# Designing a minibinder against a DUF2384 protein

The target is a DUF2384 domain-containing protein from Dyella amyloliquefaciens.

Target sequence: MINAQTALRGIASEVAQANALRDKITLSSFMALEDLYPQLADLLVQQIGSRRRAAQWMCRHQWSFAGRTAYEVLAEGDESRLWDVIHDASPNLYSRDLVGE

Starting binder: SEEEEEEEEIERMESQFEEIKEELEEIAEENPEIKEEVLRIVEQIEREFEFAKEEEDPDAMFMALMALKDLRLYVKKIIREQ

Modelled complex:
């Protein structure tokens, strides 16, 4: 006897796996950015205030980038556009959070 | 204290969110061609922000705030190009 609860548990498992993969890629892509562009990655963390948030921000599709992610804009060579957006979006108001490590 | 610093950060995000939302609503009222779409998107972002707050997820709150700032930048750009 198959029921809806069993089917929904299967769906929930698939969604959980997709979310875990997204989190893993979010981290691994930022680690790659840190290797390829260490100064940019350091400034991103400083400006955003958190490595986790910087990693998430890099992956978000944005209106200012015509629907592209920051990774896509950077890959196209438009680093200055990235900085214009991050400067407007989140000036670092709590530098002690960064210094406190 | 860390609790006080987190509460201050959340309050600052809430204040910035409200300020930018009000600015976008004013821009929308002044620009009838984009008004309905802008207000719809603002409403969706606000639901995202409030959900993140109910979940006590400051990172998600931050992402919603960044989305609202991104919308503002985009809207100002398309108006300037008119």
């Amino acid at each position: 006897m198959i029921n809806a609860q069993t089917a929904l548990r299967g769906i929930a498992s698939e969604v959980a796996q997709a979310n875990a993969l997204r989190d893993k890629i979010t981290l691994s892509s930022f680690m790659a950015l840190e290797d390829l562009y260490p100064q940019l990655a350091d400034l991103l963390v400083q400006q955003i205030g958190s490595r986790r948030r910087a990693a998430q921000w890099m992956c978000r599709h944005q209106w200012s980038f015509a629907g592209r992610t920051a990774y896509e804009v950077l890959a196209e060579g438009d680093e200055s556009r990235l900085w214009d957006v991050i400067h407007d979006a989140s000036p670092n108001l709590y530098s002690r959070d960064l210094v406190g490590e | 204290s860390e609790e006080e610093e987190e509460e201050e950060e959340i309050e600052r995000m809430e204040s910035q969110f409200e300020e930018i939302k009000e600015e976008l609503e004013e821009i929308a009222e002044e620009n009838p061609e984009i008004k309905e779409e802008v207000l719809r998107i603002v409403e969706q972002i606000e639901r995202e922000f409030e959900f993140a707050k109910e979940e006590e997820d400051p990172d998600a709150m931050f992402m919603a705030l960044m989305a609202l700032k991104d919308l503002r930048l985009y809207v100002k750009k398309i108006i300037r190009e008119q």

Every structure and every change in binding described here is computed by a model, and none is measured.

1. The first variant combines E5P, I41L and K77L in the binder, and predicted binding is about the same as for the starting design. Position 5, in helix 1, makes no lasting contact with the target as either residue. In helix 2, leucine at 41 rests against target W63 just as isoleucine does. K77L, in helix 3, removes a positive charge from beside target R81 without adding a contact. The starting design remains the incumbent.

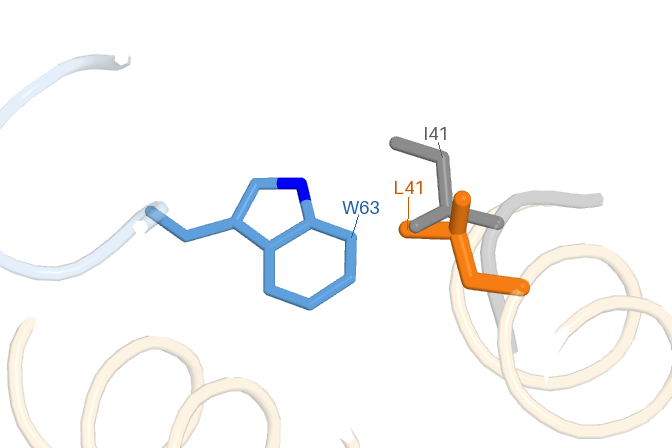
I41L beside target W63, with the old side chain in gray, the new one in orange and the target residue in blue. Each close-up shows one of several predicted models, with close polar atoms joined by dashes; the description keeps to bonds found in a majority of the models.

2. E19A leaves predicted affinity essentially unchanged. Neither glutamate nor alanine at this helix 1 position engages the target steadily, so trimming the side chain probably costs the interface nothing. The substitution is not kept.

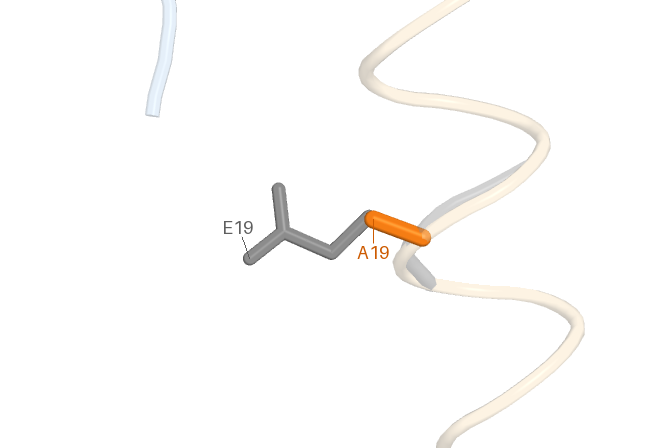
E19A, with the old binder laid onto the new pose and no target residue near enough to draw.

3. With F62M, the binder comes out behind in the prediction. Its F62, in helix 3, lies against target I48 and R53, whereas methionine keeps only the contact with R53. A flexible chain seems a poor replacement for a broad ring that also covers the nonpolar isoleucine. F62 stays.

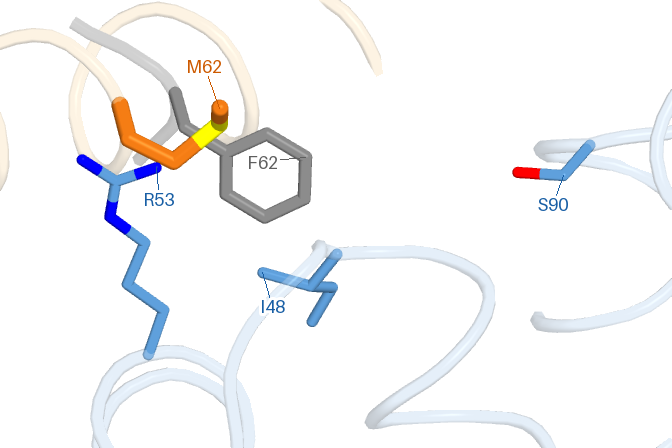
F62M with target I48, R53 and S90.

4. L71Y makes predicted binding stronger. Both leucine and tyrosine at this helix 3 position sit against target W63, so the partner is unchanged. The likely difference is the quality of the fit, since an aromatic ring offers tryptophan a wider, flatter surface. This variant becomes the incumbent.

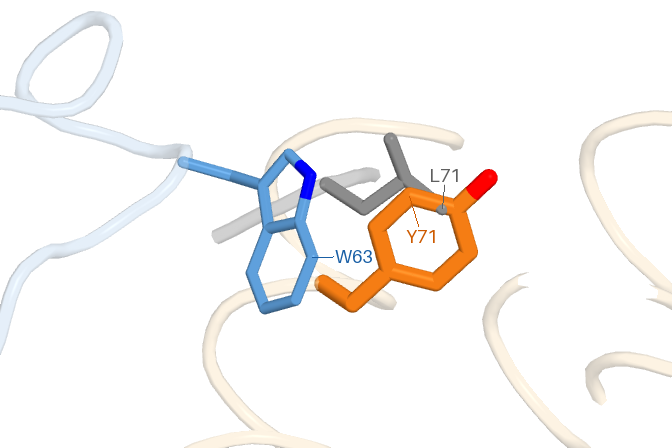
L71Y next to target W63.

5. Next is M63W, and predicted affinity is higher. The binder's M63, in helix 3, touches target R53 and Q56. Its new W63, which happens to share a number with the target's tryptophan, keeps those partners and extends to target W57 and R60. A large indole ring suits aromatic and arginine neighbors, which may outweigh the losses elsewhere: binder E48 gives up its salt bridge to target R60, and binder M66 its packing against target W57. M63W joins L71Y in the incumbent.

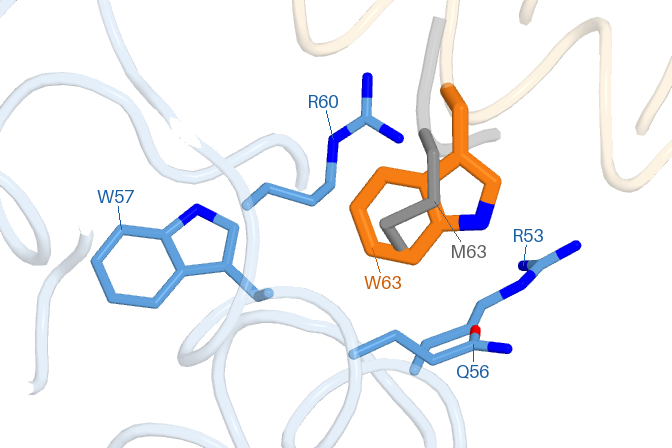
Binder M63W among target R53, Q56, W57 and R60.

6. Y71F comes out level with the incumbent in the prediction. Phenylalanine meets target W63 as tyrosine does, suggesting that the earlier gain over leucine comes from the ring and owes little to the hydroxyl. The incumbent keeps Y71.

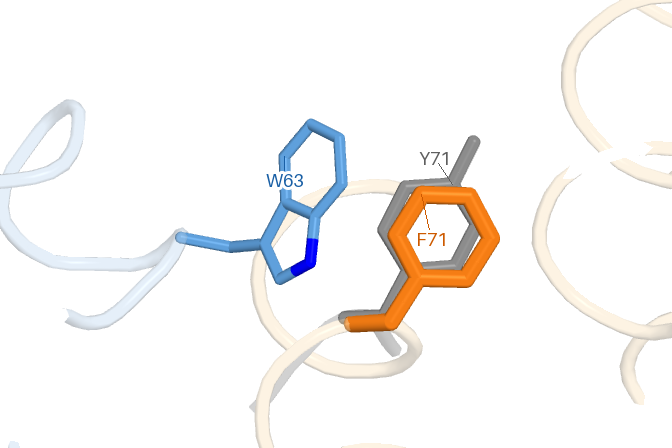
Y71F next to target W63.

7. The same exchange a turn along the helix, Y74F, makes no real difference to predicted binding. The binder shifts its pose, but either ring leans on target W63. This hydroxyl also looks dispensable, though removing it brings no advantage, and Y74 stays.

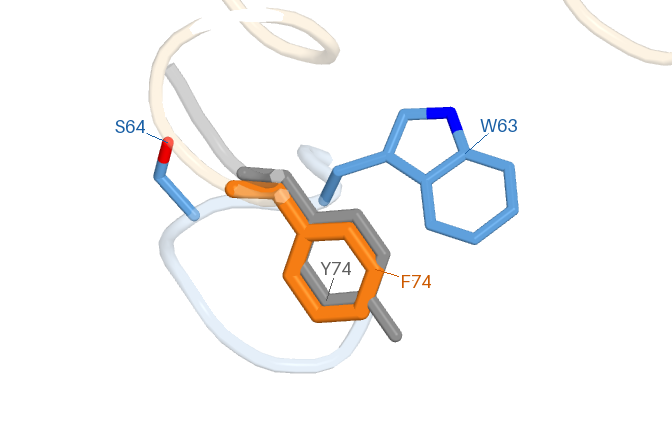
Y74F with target W63 and S64.

8. A variant carrying Q16V, A67K and K76R is more likely to bind, by the model. In helix 1, position 16 trades packing against target L98 for a glancing contact with target N92. In helix 3, A67 only grazes target W63, while lysine lies against it, at the price of bringing a positive charge near target R60. Position 76 has no steady partner before or after. The added packing on the tryptophan is a plausible source of the gain, but no substitution here is tested alone. All three pass into the incumbent.

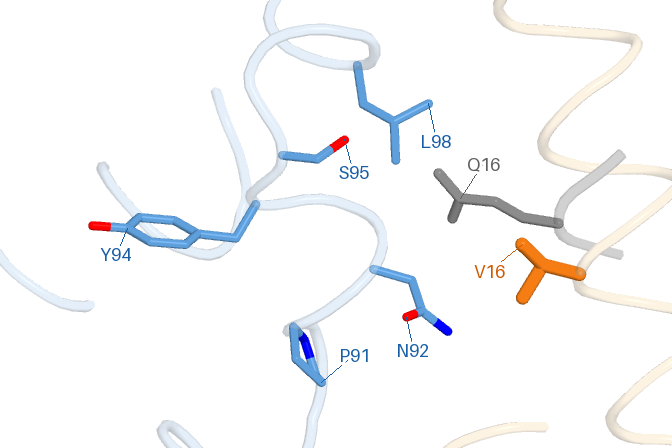
Q16V with target P91, N92, Y94, S95 and L98.

9. Predicted binding is far weaker with M66R. The helix 3 methionine brushes target I48, W57 and A89. Arginine brushes the same residues plus target S90, and binder D70 gains a backbone hydrogen bond to target S64. These contacts alone do not explain so large a drop, but one possibility is the cost of moving a charge out of water into mostly nonpolar surroundings. M66 is retained.

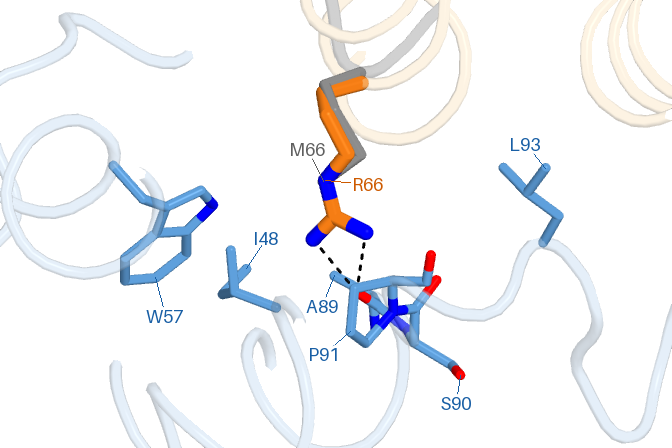
M66R among target I48, W57, A89, S90, P91 and L93.

10. E26R has little effect on predicted affinity. It reverses a charge in helix 1, but neither side chain has a lasting partner on the target, which probably explains the indifference. The incumbent stands.

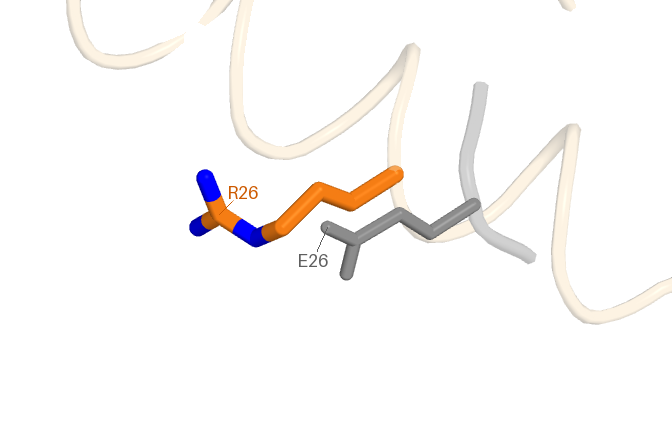
E26R, with no target residue close enough to be drawn.

11. With D59A, the binder is about as likely to bind as before, by the model. Alanine gives up the salt bridges that D59, in helix 3, forms with target R52 and R53. Meanwhile, binder E9 gains packing against target L93 and a hydrogen bond to target Y94, and binder R12 bonds to the backbone of target N92. Either these contacts compensate or the salt bridges contribute little in the first place. D59 is kept.

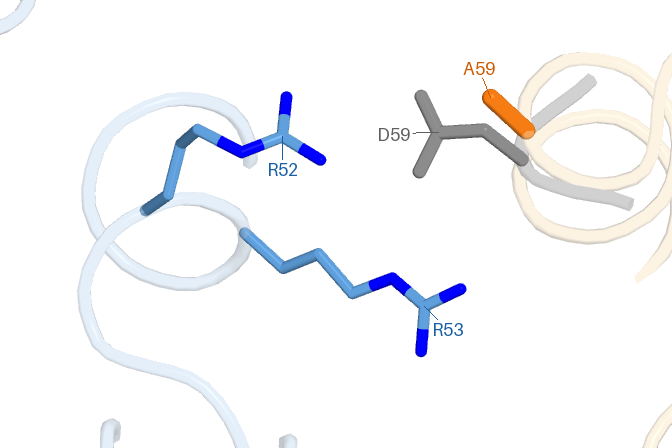
D59A facing target R52 and R53.

12. M13L, E43D and K77E together leave predicted binding about where it was. Leucine at 13, in helix 1, picks up a contact with target L93, while position 43, in helix 2, has no steady contact either way. K77E turns a like-charge pairing with target R81 into a salt bridge. These changes look favorable, and the contacts do not explain why no gain follows. None is carried forward.

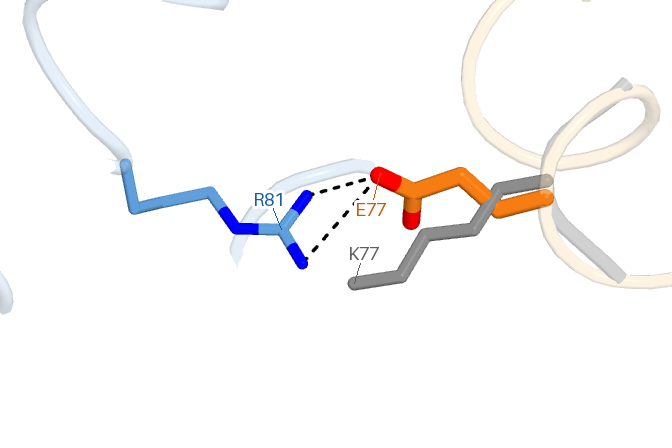
K77E beside target R81.

13. D70L falls far behind in the prediction. Aspartate at this helix 3 position nestles against target Q62 and W63, and hydrogen bonds to the backbone of target W63 and S64 as well as to the S64 side chain. With leucine, the model cannot place the binder reliably, so there are no new contacts to compare. A hydrocarbon side chain cannot accept hydrogen bonds, and the substitution presumably removes an anchor that holds the helix in position. D70 stays.

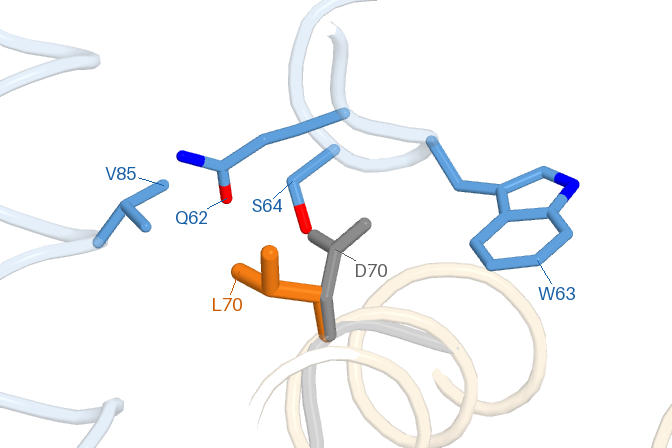
D70L, laid onto the earlier design's pose, with target Q62, W63, S64 and V85.

14. Predicted affinity is much lower for F62N. Phenylalanine covers target I48 and R53, whereas the asparagine variant has no dependable predicted arrangement on the target. Together with F62M, this suggests that the site needs a large nonpolar ring: methionine is an incomplete substitute, and a small polar amide a very poor one. The incumbent keeps F62.

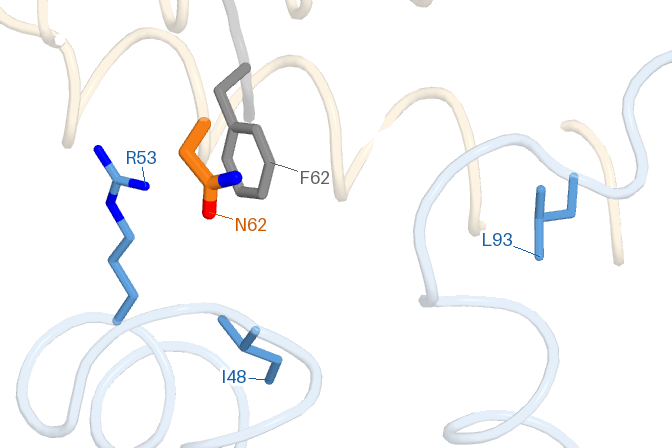
F62N with target I48, R53 and L93.

15. Combining K69S, L73V and K77R in helix 3 weakens predicted binding. K69 skims the target stretch from A89 to L93, while serine hydrogen bonds to the backbone of target A89. Position 73 moves from target V85 to A89, and position 77 swaps its proximity to target R81 for a salt bridge with target D88. Binder E9 also gains contacts with target Y94, and binder R12 with the backbone of target L93. The shorter side chains at 69 and 73 may lose more than the new bonds supply, but the cause cannot be assigned to one substitution. The variant is dropped.

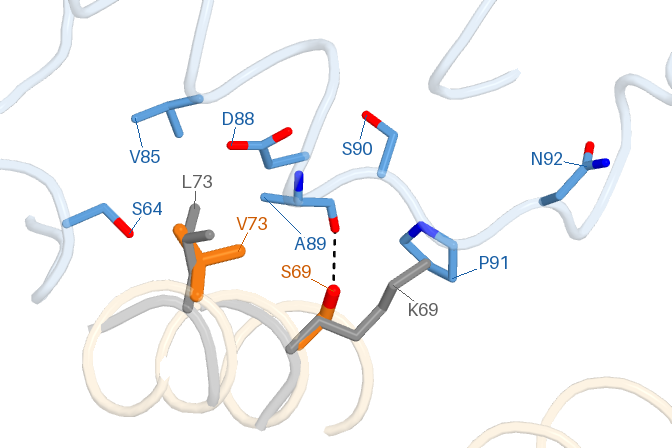
K69S and L73V with target S64, V85, D88, A89, S90, P91 and N92.

16. M13L on its own ties with the incumbent in the prediction. Neither methionine nor leucine holds a steady contact here, so the packing against target L93 in variant 12 may depend on the accompanying substitutions or on small differences in pose. The incumbent is unchanged.

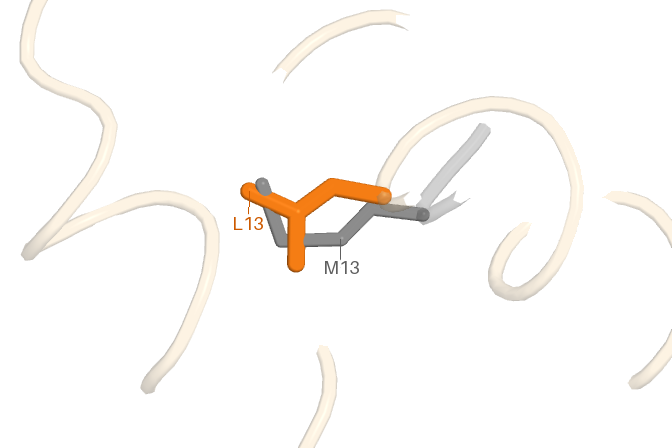
M13L, with no target residue near enough to show.

The best design overall is variant 8, which carries Q16V, M63W, A67K, L71Y and K76R. Its predicted binding is far stronger than that of the starting design, and the model is confident in its interface.

Final binder: SEEEEEEEEIERMESVFEEIKEELEEIAEENPEIKEEVLRIVEQIEREFEFAKEEEDPDAMFWALMKLKDYRLYVRKIIREQ

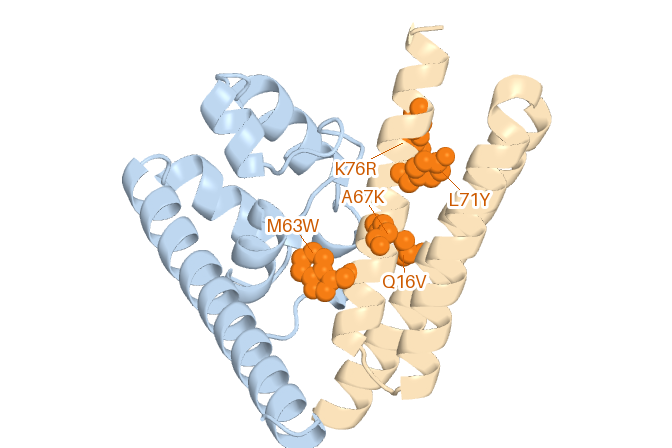
The final complex, with the target in pale blue, the binder in pale orange and the side chains that differ from the start as orange spheres.

Against this target, the predictions favor an interface carried mainly by binder helix 3, with aromatic side chains and a polar anchor. They favor phenylalanine at 62 against target I48 and R53, tryptophan at 63 across target R53, Q56, W57 and R60, and aspartate at 70 to hydrogen bond with target W63 and S64. Tyrosine and phenylalanine serve about equally at binder positions 71 and 74, which surround target W63 together with binder I41, I45 and K67. The binder's V16, K67 and R76 are supported only as a set.

The predictions argue most strongly against arginine at binder position 66, a small polar residue at 62, and a nonpolar replacement for D70. Methionine at 62 and the K69S, L73V and K77R combination are also disfavored. Charge changes away from the interface make little difference, and variants that add a salt bridge at 77 bring no predicted gain. What the model rewards most clearly is aromatic packing against the target's tryptophans and nearby arginines, with the hydrogen bonds of binder D70 left intact.